Designing a minibinder for a Mobilicoccus single-stranded DNA-binding protein

The surface this 69-residue minibinder covers on Mobilicoccus single-stranded DNA-binding protein spans a short helix, neighbouring strands and a largely looped stretch toward the C-terminus. All structures and binding outcomes here come from computation, not experiment.

Target sequence: MNETYVTLRGNATEDPRIRTTGKGEAMITLRVASTRFRYDQEQHSYAEGPTNFVTVVAYRNLARHVATSVRKGDAVIVYGELQVDQWERDGRKGTSVEIKATTMGHDLHRGVSSFTRASQFEARRPPAPSVPAGSQVVDPARAETDEYVVAGA

Starting binder: MEELRKKARRLAKRLRKELPNHYVALKELNGRVLVFVNDKKGELVKLYIVEEDYIKEIDFDKGESRIIQ

Folding the sequences together gives this model.
């Protein structure tokens, strides 16, 4: 196979757009701006260089997790398959650059994030009825846990 | 943040009544308050992002999102 895999670092320019495939699979698109910095010899400092705008596409559980985790402005790192398409519409021609994401995350070089394992993320069954109080010994020294899950545990 | 948690709890209570065949859970992630709706297979089918001024509903089956306030 002649797939081209790339790594892209940048910022989400908008919230993920929620989509679905023709087969009803969860899908999102995310627009990512990747700006390079260039050393400016005259100013002895770094200045903004060109910006690449790339559409990132994710499917199924990756799409759900990106939709949950990533917002406009977030710094991200994306790994996936490069796709370059030529298109024509109303007599105009252009080139679309997309990445079919294998994976993506927050760019921790540029910020902090919290993490929840996928298994802890999914609610799998209804709450069970409480065991009658007379059939269970409760240790009063045991702290009650919040119904919320704290990432990083 | 406590006001957002109260808002999310009210939403979750309503969703459990309206969707008795789904699992509804509340989570906090990256400083946000979320309500998850999973089907009986455990797949996340709806996500609610609870903010001070609005609630955003994401419907993964329809590929749509909207503000439901």
């Amino acid at each position: 196979m002649n797939e081209t895999y790339v790594t892209l670092r940048g910022n989400a320019t908008e919230d993920p757009r929620i989509r679905t495939t023709g087969k009803g699979e969860a899908m999102i698109t995310l627009r990512v701006a990747s700006t390079r910095f260039r050393y400016d010899q005259e100013q002895h400092s770094y200045a903004e260089g060109p910006t690449n705008f790339v559409t990132v596409v994710a499917y199924r559980n990756l799409a759900r997790h990106v939709a949950t985790s990533v917002r406009k402005g977030d710094a991200v790192i994306v790994y996936g398959e490069l796709q370059v398409d030529q298109w024509e519409r109303d007599g105009r021609k252009g080139t679309s650059v997309e990445i079919k994401a294998t994976t993506m995350g927050h760019d921790l070089h540029r910020g902090v994030s919290s993490f929840t394992r996928a298994s802890q993320f999914e609610a799998r069954r209804p709450p069970a009825p409480s065991v009658p109080a007379g059939s269970q010994v409760v240790d009063p020294a045991r702290a009650e846990t919040d119904e919320y899950v704290v990432a990083g545990a | 943040m406590e006001e957002l948690r109260k808002k999310a709890r009210r939403l979750a209570k309503r969703l459990r009544k309206e969707l008795p065949n789904h699992y509804v859970a509340l989570k906090e992630l990256n400083g946000r308050v979320l309500v998850f709706v999973n089907d009986k297979k455990g797949e996340l089918v709806k996500l609610y992002i609870v903010e001070e001024d609005y609630i955003k509903e994401i419907d993964f089956d329809k590929g749509e999102s909207r503000i439901i306030q």

Each candidate is made from, and compared with, the template, meaning the best design so far. Its edits carry forward only if it becomes the new template.

1. Problem: What do the loop edits L44W and K62R do? Solution: They are predicted to boost binding, and both enter the template. W44 keeps leucine's backbone hydrogen bond to target R64 and its packing against R64 and F121, and also reaches target T68. The pose shifts: binder F36 leaves T68, while binder N38 gains a bond to the F121 backbone. Position 62 only grazes target T20 either way, so the broad indole is the likelier contributor, though it is not tested alone.

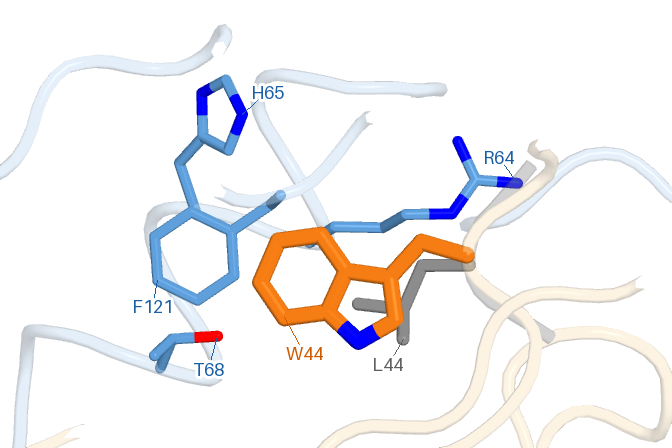
L44W beside target R64, H65, T68 and F121, with the old side chain gray, the new one orange and target residues blue. Throughout, dashed lines are the polar contacts of just the one model drawn; the discussion ignores those that don't recur across predictions.

2. Problem: How does replacing two arginines, through R9F and R32Y, play out? Solution: The modelled interface deteriorates sharply, leaving no reliable pose. Helix residue R9 has no steady target contact, whereas strand residue R32 lies against target R71, despite their like charges, and hydrogen-bonds to the target's T68 backbone. A rigid ring may be unable to reproduce that arrangement, although R9F could also matter.

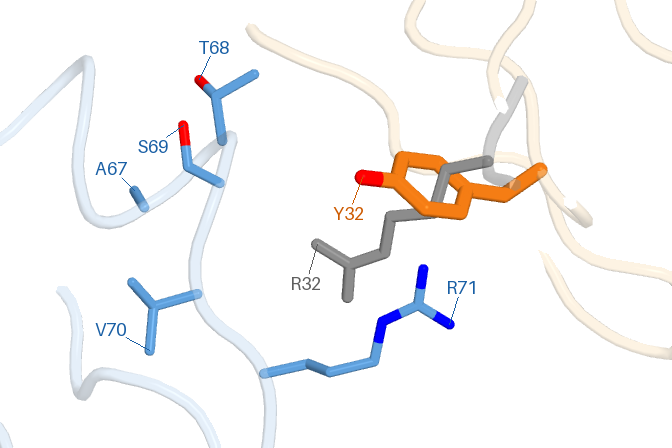
R32Y laid onto the template's pose, near target T68, S69 and R71.

3. Problem: What follows from F36I and N38D in the second strand, with D61R in a loop? Solution: The modelled interface improves, making this the template. In a shifted pose, I36 packs along target F121, E122 and A123, where phenylalanine met only F121. D38 keeps the bond to the A123 backbone but loses that to F121, and R61's backbone bonds to target T20. Binder A25, K27 and L34 also gain contacts. The smaller isoleucine may let the sheet settle closer, but the edits share the credit.

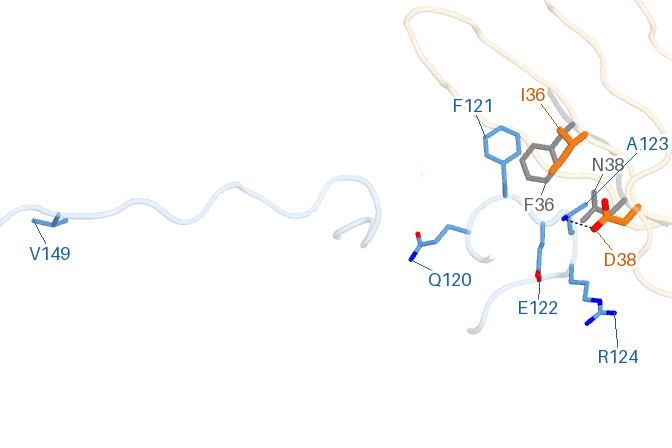
N38D and F36I alongside target Q120 through R124.

4. Problem: Where do F60V and E64R lead? Solution: They are predicted to diminish binding greatly, and the binder cannot be placed with confidence. The template's loop residue F60 rests on target A26, R64 and A67, while its E64 only brushes target I18. Valine is plausibly too short to cover the phenylalanine's patch.

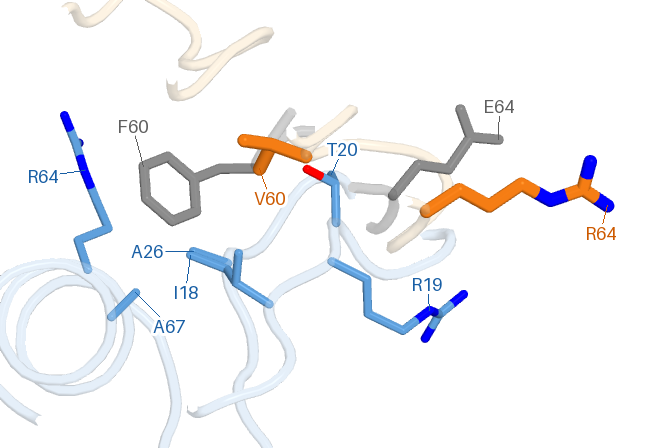
Binder edits F60V and E64R with target I18, A26, R64 and A67.

5. Problem: What if D38N restores asparagine while G42K adds a loop lysine? Solution: The modelled interface deteriorates. N38 still touches target A123 but lacks the hydrogen bond to its backbone, and K42 puts a positive charge near target R124. Asparagine made that bond in earlier templates, so repulsion from the lysine is a reasonable suspect.

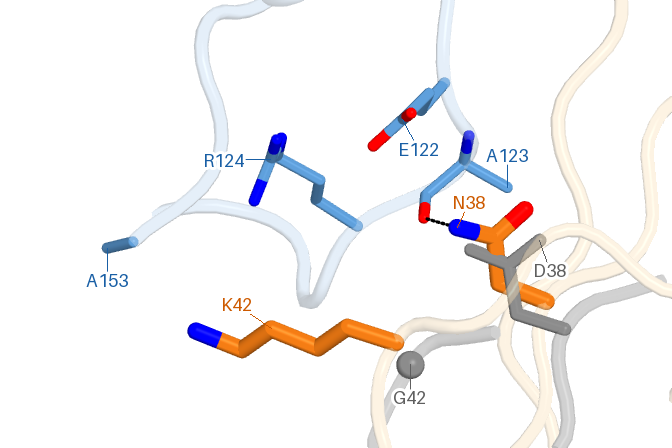
D38N and G42K near target E122, A123 and R124.

6. Problem: How does a candidate with Y23T and W44T fare? Solution: Predicted binding diminishes steeply, with no dependable pose. In the template, first-strand Y23 lies on target A123 and R124, and W44 covers target R64, T68 and F121. Threonine probably offers too little surface to replace these rings, though the two losses cannot be separated.

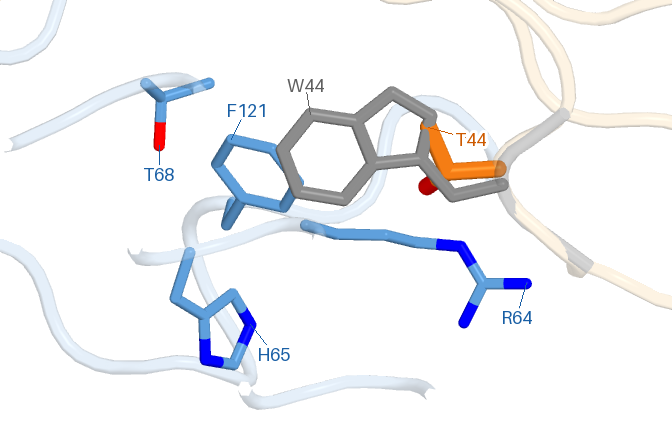
W44T with target R64, H65, T68 and F121.

7. Problem: What comes of R9A in the helix and L34F in the second strand? Solution: The pair is predicted to boost binding and joins the template. Position 34 trades leucine's contact with target F121 for phenylalanine's with target T68, and binder L47 gains target A67. Meanwhile, binder W44 and R32 lose their T68 contacts. Position 9 still has no steady contact, suggesting that the gain comes from fitting the sheet against the target helix.

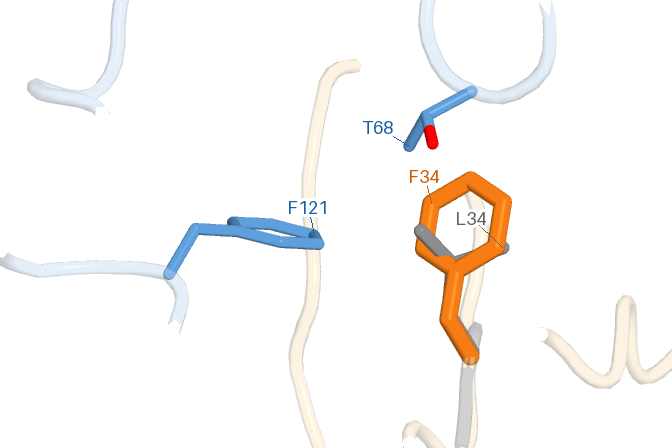
L34F with target T68 and F121.

8. Problem: What happens with V24L and K27Y in the first strand? Solution: The modelled interface deteriorates severely, and no trustworthy pose emerges. V24 hardly meets the target, but K27 lies against target F121 and hydrogen-bonds to the backbone of Q120 and E122. Lysine's flexible stem and amino tip suit that double role, which tyrosine probably cannot fill.

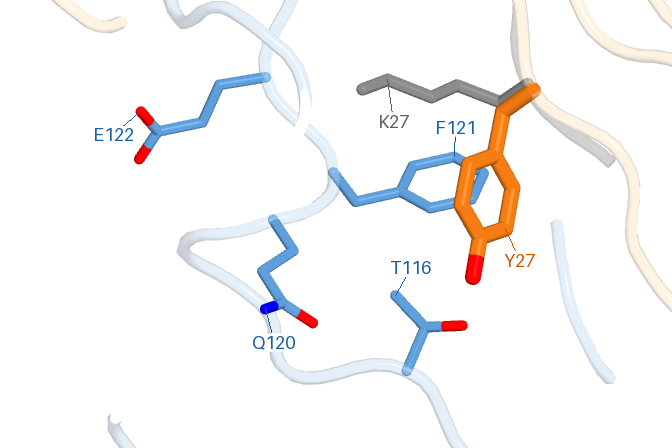
K27Y overlaid on the template's pose, beside target Q120, F121 and E122.

9. Problem: What is the combined effect of E28A, L29S and R62K? Solution: They are predicted to diminish binding. In the first strand, S29 gains a hydrogen bond to target T116, which A28 skims, while position 62 stays marginal. Binder F34 picks up target F121, but binder L47 loses target A67. The new bond may not repay that loss and the removal of leucine's light, widespread contacts.

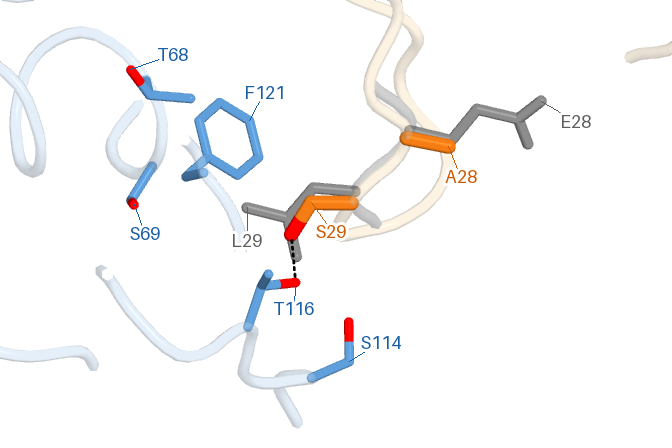
L29S and E28A near target S69, S114, T116 and F121.

10. Problem: How do F34Q and I49Y, on neighbouring strands, affect the design? Solution: The modelled interface deteriorates markedly. Q34 and Y49 pack against target T68 and A67, respectively, and bond to their backbones, while binder L29 gains packing. However, binder N30 loses a bond to target S114, binder R61 its bond to target T20, and binder I36 its contact with target E122. The local gains seem to come at the expense of the wider fit.

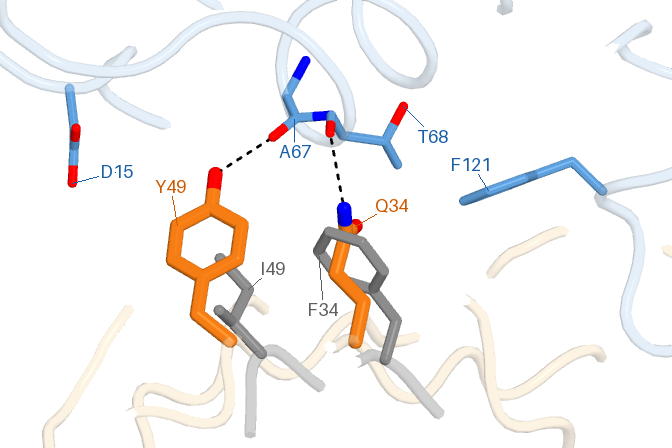
F34Q and I49Y with target D15, A67, T68 and F121.

11. Problem: What results from pairing L47F with F60D? Solution: Binding is predicted to diminish drastically, and the pose becomes uncertain. Third-strand L47 normally sits on target A67 and T68, and F60 also covers A67. Aspartate would put charge on this small nonpolar patch, while phenylalanine at 47 might crowd it.

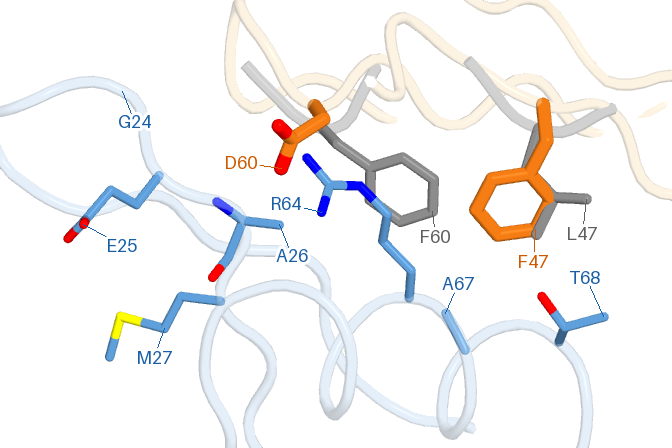
F60D and L47F laid onto the template's pose, near target A26, R64, A67 and T68.

12. Problem: What if R32K accompanies a return to leucine, W44L? Solution: The modelled interface deteriorates greatly. L44 holds on to target R64 but not F121, and K32 scarcely reaches target R71. Packing on target A67 by binder L47 and the bond to target T20 also disappear, despite a new salt bridge from binder K56 to target D15. Keeping charge and hydrophobicity apparently does not make up for reduced reach.

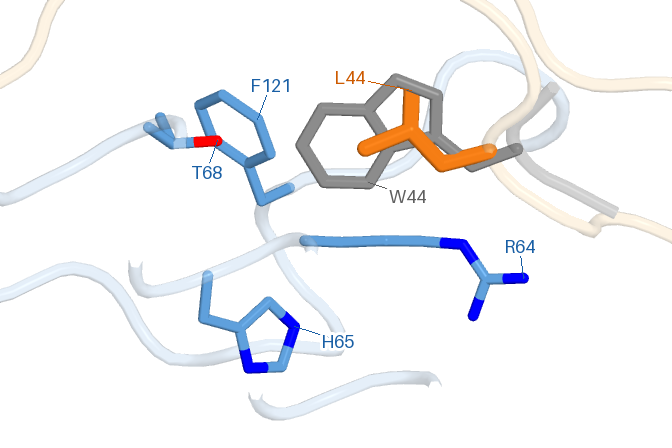
W44L beside target R64, H65, T68 and F121.

13. Problem: How do the strand edits Y23G and V37I turn out? Solution: They are predicted to diminish binding strongly. Glycine gives up tyrosine's packing on target A123 and R124, and binder I36 loses target E122 and A123. Position 37 has no steady contact in either form. The missing ring is the likelier cause, and glycine may also loosen the strand.

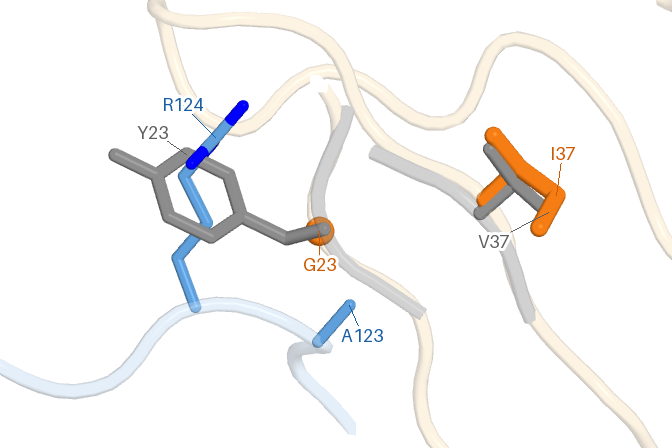
Y23G and V37I with target A123 and R124.

14. Problem: What do the adjacent loop edits F60H and R61W bring? Solution: The modelled interface deteriorates substantially. H60 forms a backbone-to-backbone bond with target A26 in place of phenylalanine's packing, and W61 rests on target E25 instead of bonding to target T20. The pose shifts, and target R64 loses its salt bridge to binder E43 and its bond to binder W44. The more polar histidine may anchor this loop poorly, though tryptophan could also drive the shift.

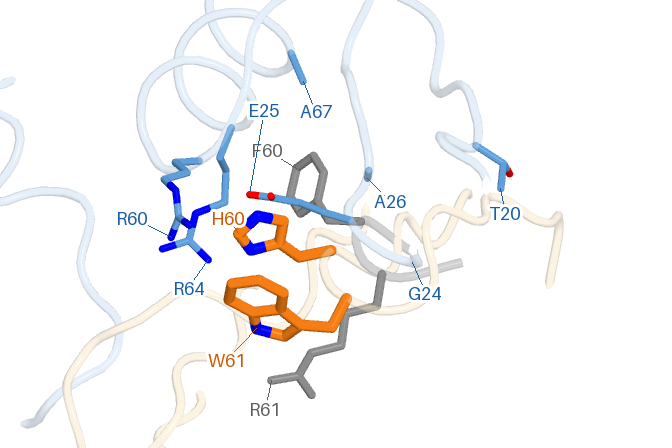
F60H and R61W among target T20, E25, A26, R64 and A67.

15. Problem: Where does a candidate with K27W and E64D stand? Solution: Predicted binding diminishes heavily, without a credible pose. Binder E64 is peripheral, whereas tryptophan at 27 removes the amino group that bonds to the target backbone. As with tyrosine, a ring seems a poor substitute here, although neither edit is tested alone.

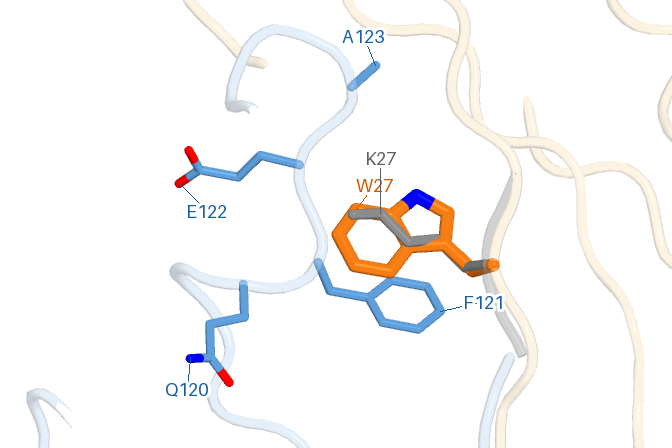
K27W superimposed on the template's pose, with target Q120 through A123.

16. Problem: What about D59N, R62K and E64W together? Solution: The modelled interface is essentially unchanged, and the template stays. Before and after, binder positions 59 and 64 only graze target I18, and position 62 target T20. These rim positions probably engage too little for their chemistry to count for much.

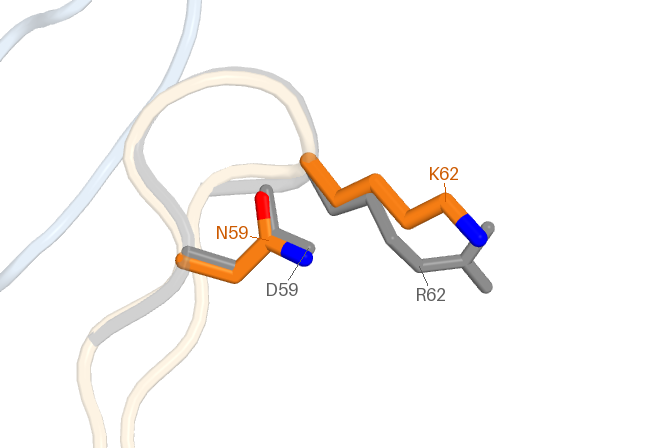
D59N and R62K, with no target residue near enough to draw.

17. Problem: How does the design respond to L29H, I36L and F60L? Solution: The edits are predicted to diminish binding sharply. H29 gains packing on target F115 and a bond to T116, and L36 keeps isoleucine's partners. L60, however, makes only glancing contacts, while binder K27 and N30 lose bonds to the target backbone and binder E43 loses its salt bridge. Removing the ring at 60 is again a plausible cause.

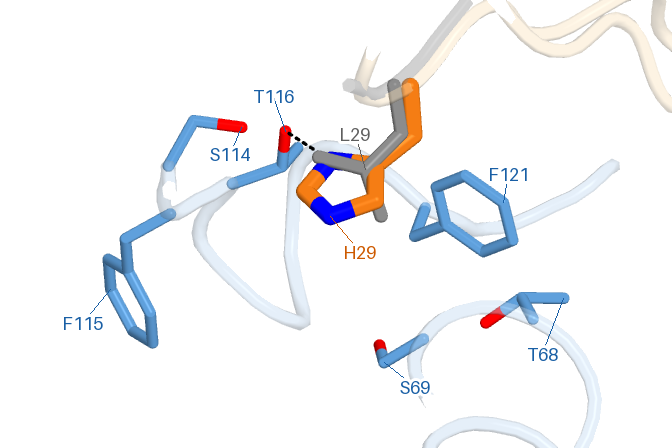
L29H near target S114, F115, T116 and F121.

The best design overall is candidate 7, which carries R9A, L34F, F36I, N38D, L44W, D61R and K62R. Its interface is confidently modelled, and its predicted binding is far better than that of the starting design.

Final binder: MEELRKKAARLAKRLRKELPNHYVALKELNGRVFVIVDDKKGEWVKLYIVEEDYIKEIDFRRGESRIIQ

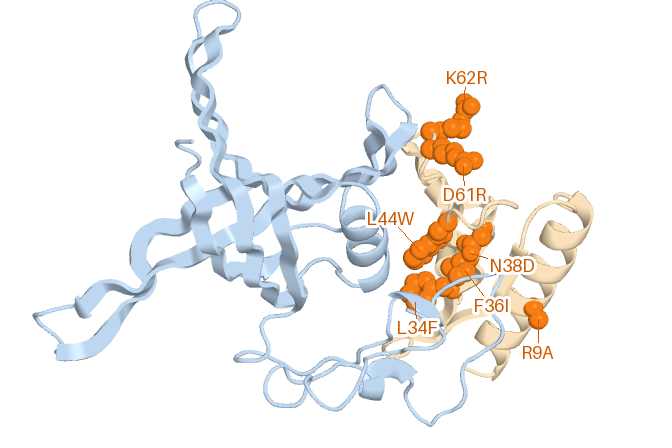
The whole final complex, with the target pale blue, the binder pale orange and side chains that differ from the start as orange spheres.

Against this target, the predictions favor broad nonpolar side chains along the helix: binder W44 on target R64 and F121, binder F34 on target T68, binder L47 on target A67 and T68, and binder F60 on target A26, R64 and A67. Along the target's stretch from Q120 to R124, they favor a ring at binder position 23, compact aliphatic residues at 25 and 36, and K27 and D38 as hydrogen-bonding partners for the backbone. Around this core, binder E43 pairs with target R64, binder N30 bonds to target S114, binder R32 lies against target R71, and the binder's R61 backbone bonds to target T20.

Because the edits come in groups, these preferences remain inferences. The predictions argue against shrinking the binder's rings at 23, 44 or 60, making 60 polar, placing an aromatic residue at 27, or adding positive charge near target R124. They also favor preserving the wider network of packing and polar contacts over gaining a new hydrogen bond at its expense.